The target is a PTS EIIB type-2 domain-containing protein from Anaerolineae: MRIIIISGCSAGVAHSKMITAALRKELESRQFEVAVEEHGGWGSPKRIDSEFIRTADLVILVTAIRIMGMERFQHLPIYKEEVHKALMNPKETVDKALEMLQNVKKE

The starting design is an 81-residue minibinder: MEELIRLLIRLGRQTDSPRLRAEAADLVSIAREFEEEMKNSDDEEAKEMFEEIFREFAEELIEELRRHIRRQRRRRKRHHN

Predicted complex (target, then binder):
């Protein structure tokens, strides 16, 4: 399973990096492949490879700011989570995202 | 985690780098927010996970701060009589 993390935080680069580190650690412990895109830092974010996006299964979106280029993910289920929740309880964020994915697949 | 917070504050005050000072302040702010959020929580797993991640980021920044401050001190000494 391939999972995309999109993060953005107006408070600084450390929030975004800590959120992605926490979520990546949890997802990789479950044997998922992960790509991350961090917004809100200096300059434009390093974009995820388009082949990974094409073959991905789920997006986890954690942002307090507007994310440019979200049209790239419109073909994917997107789970949105609050910045402080994702930082404070990443395991619950992942559980809820996967629960949402299971519900979409039943349809 | 309080020991790392104190060190970030101390080294952040010593650096002449605005970027490193801002990054130290950011990590301290995140840790204080977590402490407040978890004040009345009994979720030990969440506390342990956050502390592990915070320690990794804090220790990396502290090492960068120490390297920068050492270079900063050497430059100042070379420019004084």
């Amino acid at each position: 399973m391939r999972i995309i993390i999109i993060s953005g935080c107006s408070a600084g680069v450390a929030h975004s990096k800590m959120i992605t580190a926490a979520l990546r650690k949890e997802l990789e412990s479950r044997q998922f492949e992960v790509a991350v895109e961090e917004h809100g830092g200096w300059g434009s974010p390093k974009r995820i490879d388009s082949e990974f996006i094409r073959t991905a299964d789920l997006v986890i979106l954690v942002t307090a700011i507007r994310i440019m280029g979200m049209e790239r993910f419109q073909h994917l289920p997107i789970y949105k989570e609050e910045v402080h929740k994702a930082l404070m309880n990443p395991k619950e964020t992942v559980d809820k995202a996967l629960e949402m994915l299971q519900n979409v697949k039943k349809e | 985690m309080e020991e790392l917070i104190r060190l970030l504050i101390r080294l952040g005050r010593q650096t002449d780098s605005p970027r490193l000072r801002a990054e130290a302040a950011d990590l301290v702010s995140i840790a204080r927010e977590f402490e407040e959020e978890m004040k009345n929580s009994d979720d030990e797993e969440a506390k342990e996970m956050f502390e592990e991640i915070f320690r990794e980021f804090a220790e990396e920044l502290i090492e960068e701060l120490r390297r920068h401050i050492r270079r900063q001190r050497r430059r100042r000494k070379r420019h004084h009589n």

The site is mostly helical. Binder helix 2 runs from target A14 and H15 across to H84 and M88, while helix 3 lies along target K17, M18, A21, A22 and K25. Every structure and effect on binding here is a computational judgment, with nothing measured. Each mutant is compared with the template, the best design up to that point.

## Position 18

Adding P to R at position 18 should make no real difference to binding. Neither side chain at this helix 2 position keeps hold of the target, so the new charge has no evident partner. The template stays.

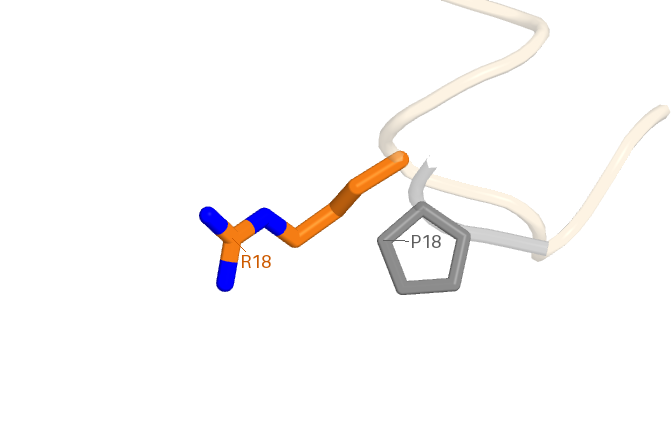
P to R at binder position 18, old side chain gray and new orange, with no target residue (blue in close-ups) near enough to draw. Only one of the repeated predictions is pictured each time, with dashes for its possible hydrogen bonds; the text follows the consensus of the predictions, so the two can differ.

## Positions 23 and 25

The mutant with E to T at position 23 and A to M at position 25 is predicted to bind more weakly, and is dropped. Neither original helix 2 residue makes steady contact, and the mutant cannot be placed reliably on the target, leaving the cause unclear.

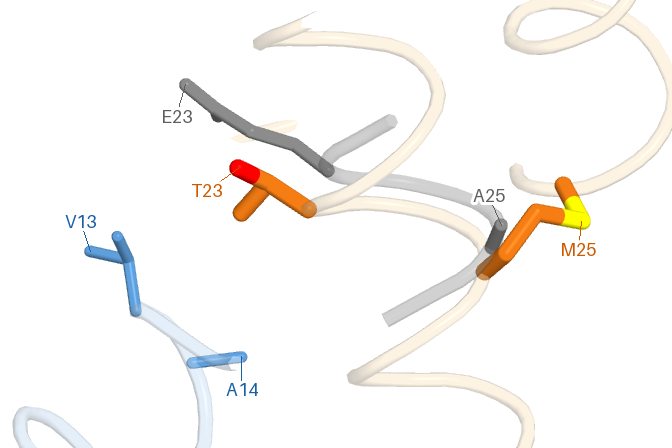
E to T at 23 and A to M at 25, with target V13 and A14.

## Position 30

With I to V at position 30, binding would probably be unaffected. I30, on helix 2, rests against target A14, H15 and M18. Valine keeps H15 and M18 and trades A14 for L87, so a slightly smaller hydrophobic group seems adequate. The template retains isoleucine.

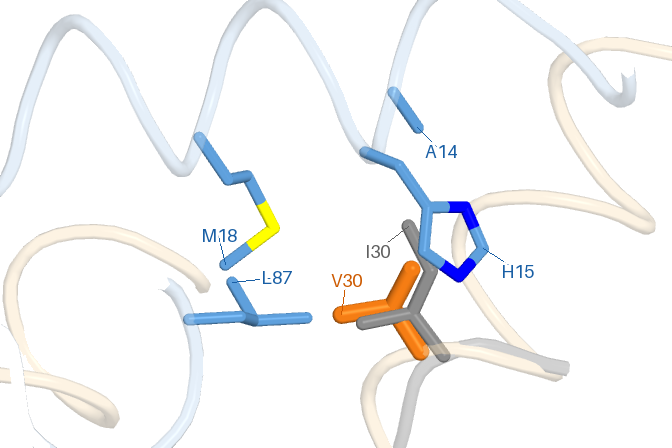
I to V at 30, with target A14, H15, M18 and L87.

## Positions 52 and 57

When E to D at position 52 and F to V at position 57 enter helix 3, predicted binding improves. The shorter D52 gives up a salt bridge to target K25, and V57 keeps target K17 and M18 but loses A21. Binder L27 shifts from target A14 to M18. Less bulk may let the helices settle better, though the contacts do not explain the gain or single out either mutation. Both join the template.

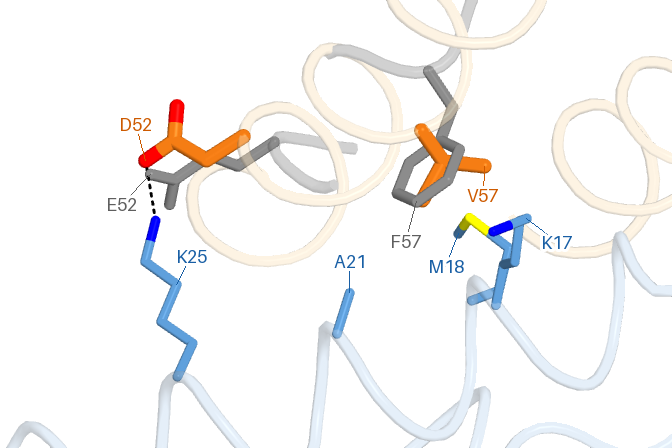
E to D at 52 and F to V at 57, with target K17, M18, A21 and K25.

## Positions 23 and 37

Adding E to K at position 23 and E to D at position 37 should make binding far weaker. In the template, E23 touches target G12, while E37 hydrogen-bonds to target H84 and lies against M88. The mutant has no dependable docked position, so the charge reversal and the shortened acid cannot be judged separately. Both are dropped.

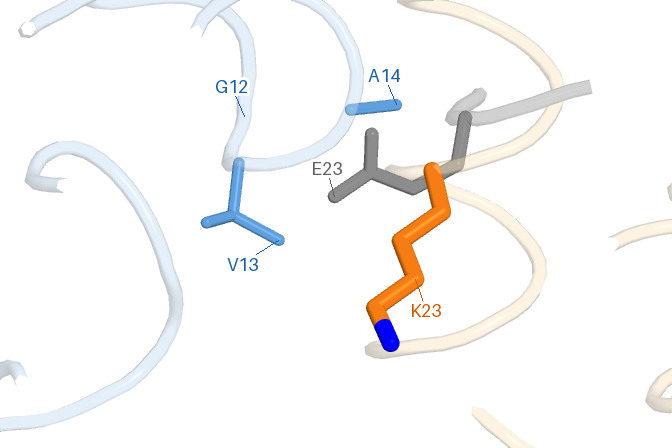
E to K at 23, with target G12, V13 and A14.

## Positions 12 and 46

The mutant with G to A at position 12 and A to R at position 46 is expected to bind more strongly. Position 12, in helix 1, stays off the target, though alanine may steady the helix. From helix 3, R46 reaches where alanine could not, hydrogen-bonding to the backbone of target M88 and leaning on loop residue N89. Either mutation could contribute, and both are carried forward.

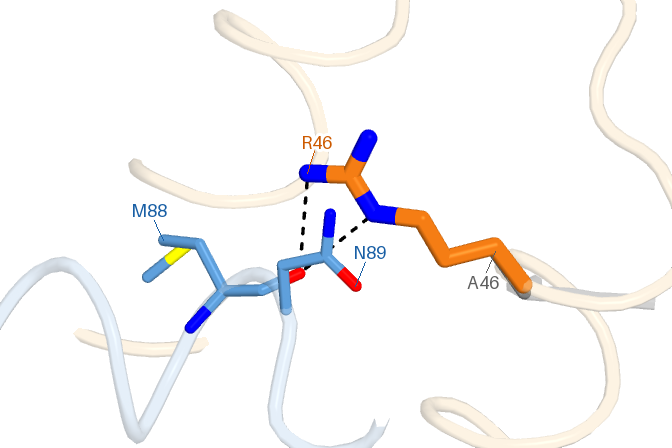
A to R at 46, with target M88 and N89.

## Positions 30 and 37

With I to S at position 30 and E to T at position 37, binding would probably suffer. Serine replaces packing against target A14, H15 and M18 with a hydrogen bond to H15. Threonine loses the bond to target H84 and only grazes M88. Lost nonpolar coverage at either position could be responsible. The template stands.

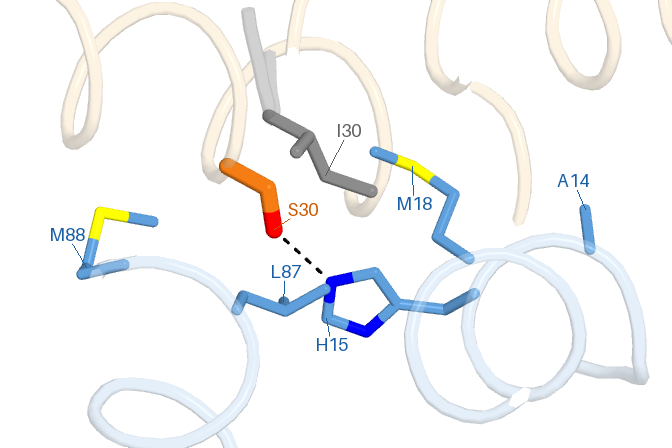
I to S at 30, with target A14, H15, M18, L87 and M88.

## Position 53

When I to M at position 53 is introduced, modelled binding weakens sharply. I53 sits on helix 3 against target M18, A21, A22 and K25; methionine keeps only M18 and A22. A long, flexible chain seems to fit this patch less well than a compact, branched one, despite being hydrophobic too. It is discarded.

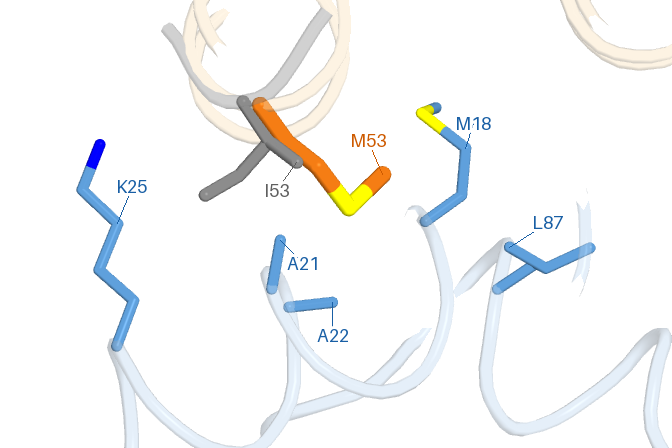
I to M at 53, with target M18, A21, A22, K25 and L87.

## Positions 53 and 57

Adding I to D at position 53 and V to M at position 57 should loosen binding. D53 forms a salt bridge with target K25 but abandons M18, A21 and A22, while M57 adds target A14 to its contacts. Putting a charge beside a nonpolar patch is plausibly costly, though renewed bulk at 57 may also matter. Neither is kept.

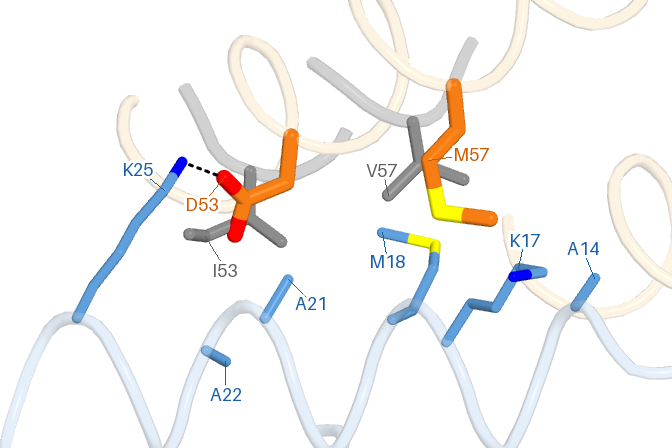
I to D at 53 and V to M at 57, with target A14, K17, M18, A21, A22 and K25.

## Position 26

The mutant with D to H at position 26 has weaker predicted binding. D26, on helix 2, lies against target H15, whereas histidine touches loop residue A11 instead. A small acid probably makes a better neighbor for the target's imidazole than another ring does. Aspartate stays.

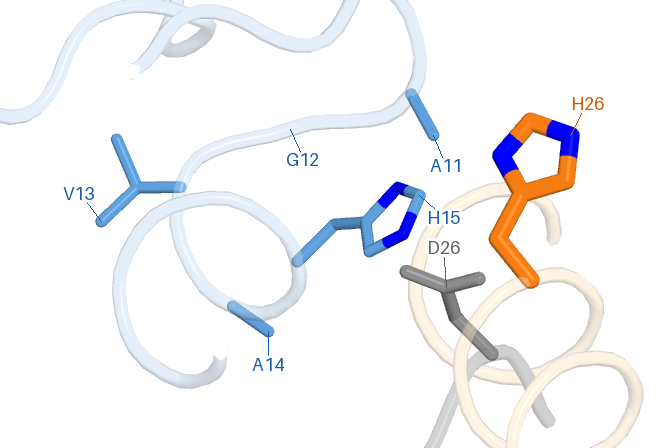
D to H at 26, with target A11 through H15.

## Position 34

With F to W at position 34, binding would probably be badly compromised. F34, on helix 2, rests on target M88. Tryptophan keeps that and adds packing and a backbone hydrogen bond at target L87, but binder E37 loses target H84 and M88, and binder R46 loses target N89. The larger ring apparently displaces its neighbors, and is not adopted.

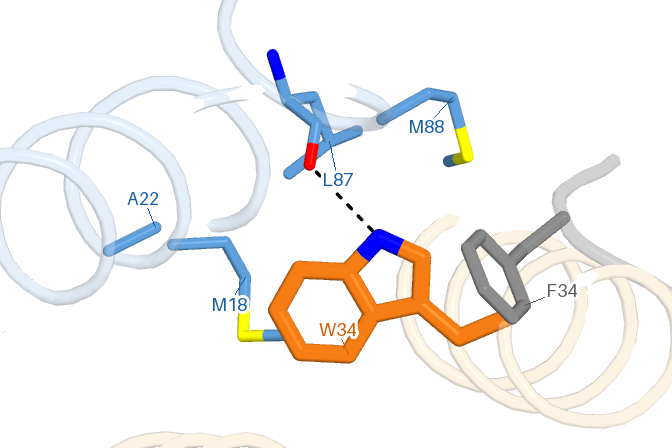
F to W at 34, with target M18, A22, L87 and M88.

## Position 23

When E to T at position 23 is introduced alone, predicted binding improves. Glutamate only brushes target V13 and A14, while threonine settles against A14, its methyl group presumably suiting that small nonpolar surface. This casts suspicion on A to M at position 25 in the earlier pair, although the template has since changed. T23 is carried forward.

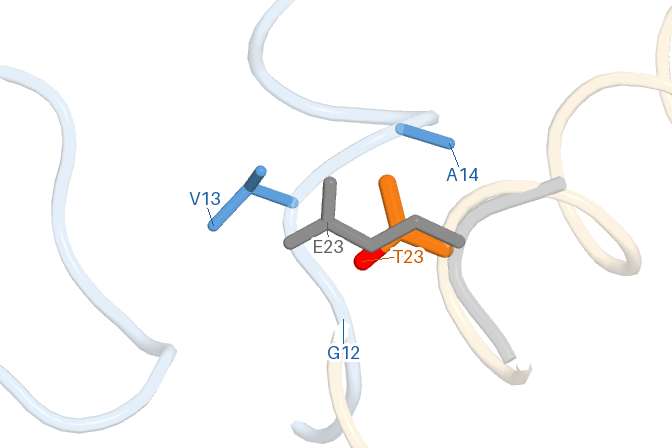
E to T at 23, with target G12, V13 and A14.

## Position 27

Adding L to M at position 27 should leave binding about the same. Both helix 2 side chains touch target M18, and methionine also reaches A14. That extra contact may be offset by the cost of ordering a more flexible chain. Leucine remains.

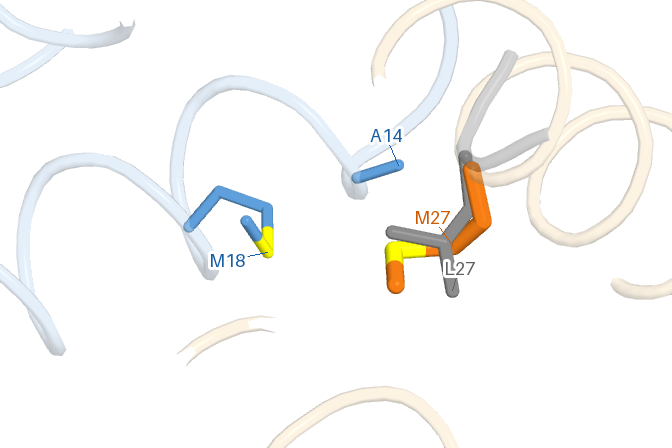
L to M at 27, with target A14 and M18.

## Position 46

The mutant with R to Y at position 46 is computed to bind far more weakly. Tyrosine hydrogen-bonds to the backbone of target L87 and M88 but loses arginine's contact with N89. Binder T23, I30 and E37 also lose target A14, M18 and M88, respectively, suggesting that the rigid ring shifts the whole binder. Arginine stays.

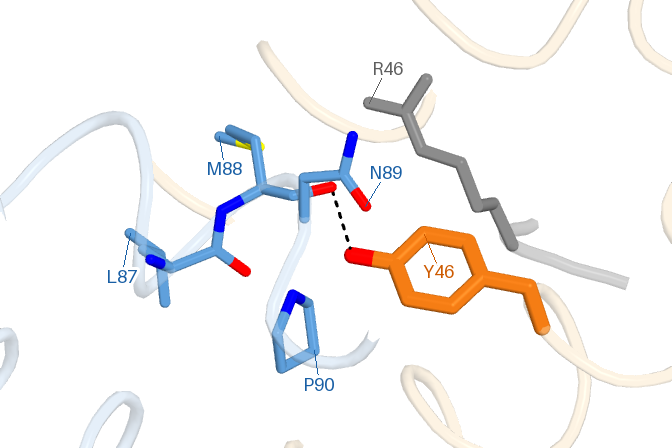
R to Y at 46, with target L87, M88, N89 and P90.

## Position 33

With E to D at position 33, binding would probably be unchanged. E33, on helix 2, hydrogen-bonds to target H84 and lies against H84 and M88, while aspartate scarcely reaches M88. Those contacts therefore seem dispensable, at least with binder E37 present. The template keeps glutamate.

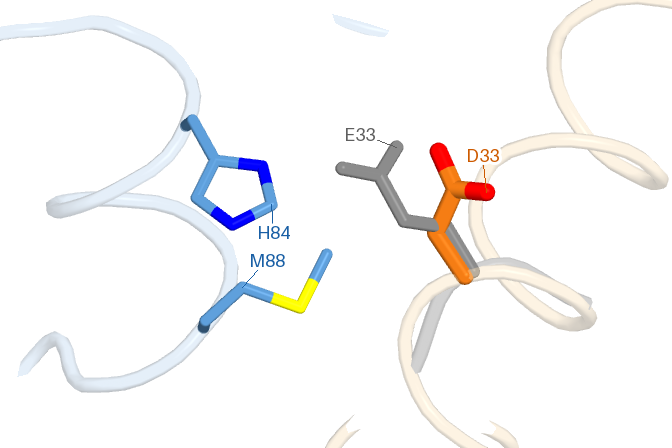
E to D at 33, with target H84 and M88.

## Positions 33 and 37

When E to F at position 33 and E to D at position 37 are introduced, predicted binding weakens. F33 still covers target H84 and M88 but cannot make the hydrogen bond, and D37 falls out of contact. Every mutant that shortens E37 has fared worse, suggesting its reach matters, though each carries a second mutation. This pair is dropped.

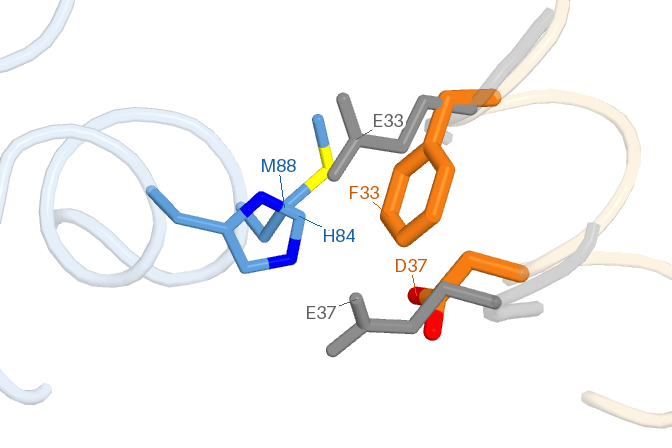
E to F at 33 and E to D at 37, with target H84 and M88.

## Position 53

Adding I to T at position 53 should tighten binding. Threonine keeps isoleucine's contacts with target M18, A21, A22 and K25, and binder E56 gains a salt bridge to K25. Unlike methionine and aspartate, threonine shares isoleucine's beta branch, which probably preserves the fit, while its smaller size may let E56 approach. It joins the template.

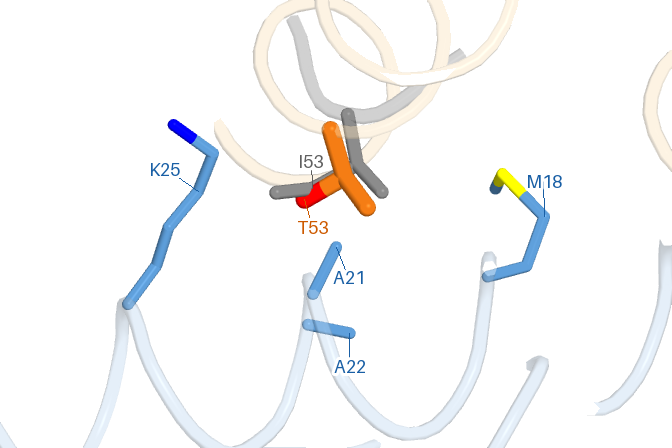
I to T at 53, with target M18, A21, A22 and K25.

## What the target wants

The best design carries A12, T23, R46, D52, T53 and V57, and is predicted to bind far better than the start, with a confidently modelled interface: MEELIRLLIRLARQTDSPRLRATAADLVSIAREFEEEMKNSDDEERKEMFEDTFREVAEELIEELRRHIRRQRRRRKRHHN

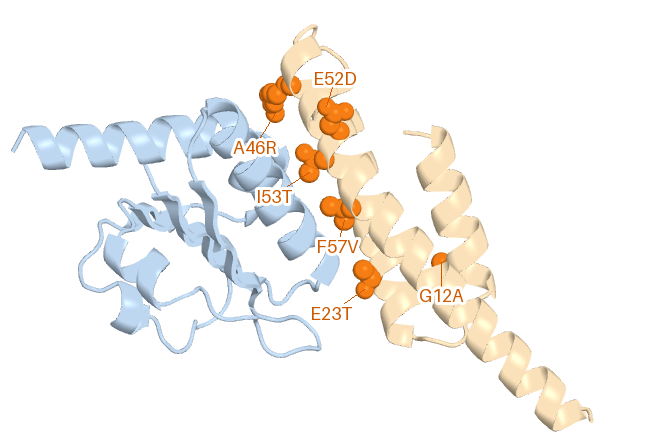
The final complex, target pale blue and binder pale orange, with side chains that differ from the start as orange spheres.

The predictions favor close nonpolar packing around the target's M18 and M88. Binder L27, I30, F50, T53 and V57 surround M18. Position 53 does best with a small beta-branched residue, while 27 tolerates methionine and 30 valine. Target M88 is covered by binder F34, E33 and E37, where the results favor phenylalanine at 34 and, less certainly, a full-length glutamate at 37.

At the edges, the models favor binder T23 against target A14, D26 beside target H15, and a long, flexible R46 reaching target N89 and the M88 backbone. Binder E56 pairs with target R24 and K25, though it was never mutated.

The predictions argue against larger or stiffer rings at binder positions 26, 34 and 46, methionine at 53, and probably serine at 30 or aspartate at 53. A new hydrogen bond or salt bridge does not appear to repay the loss of surrounding packing.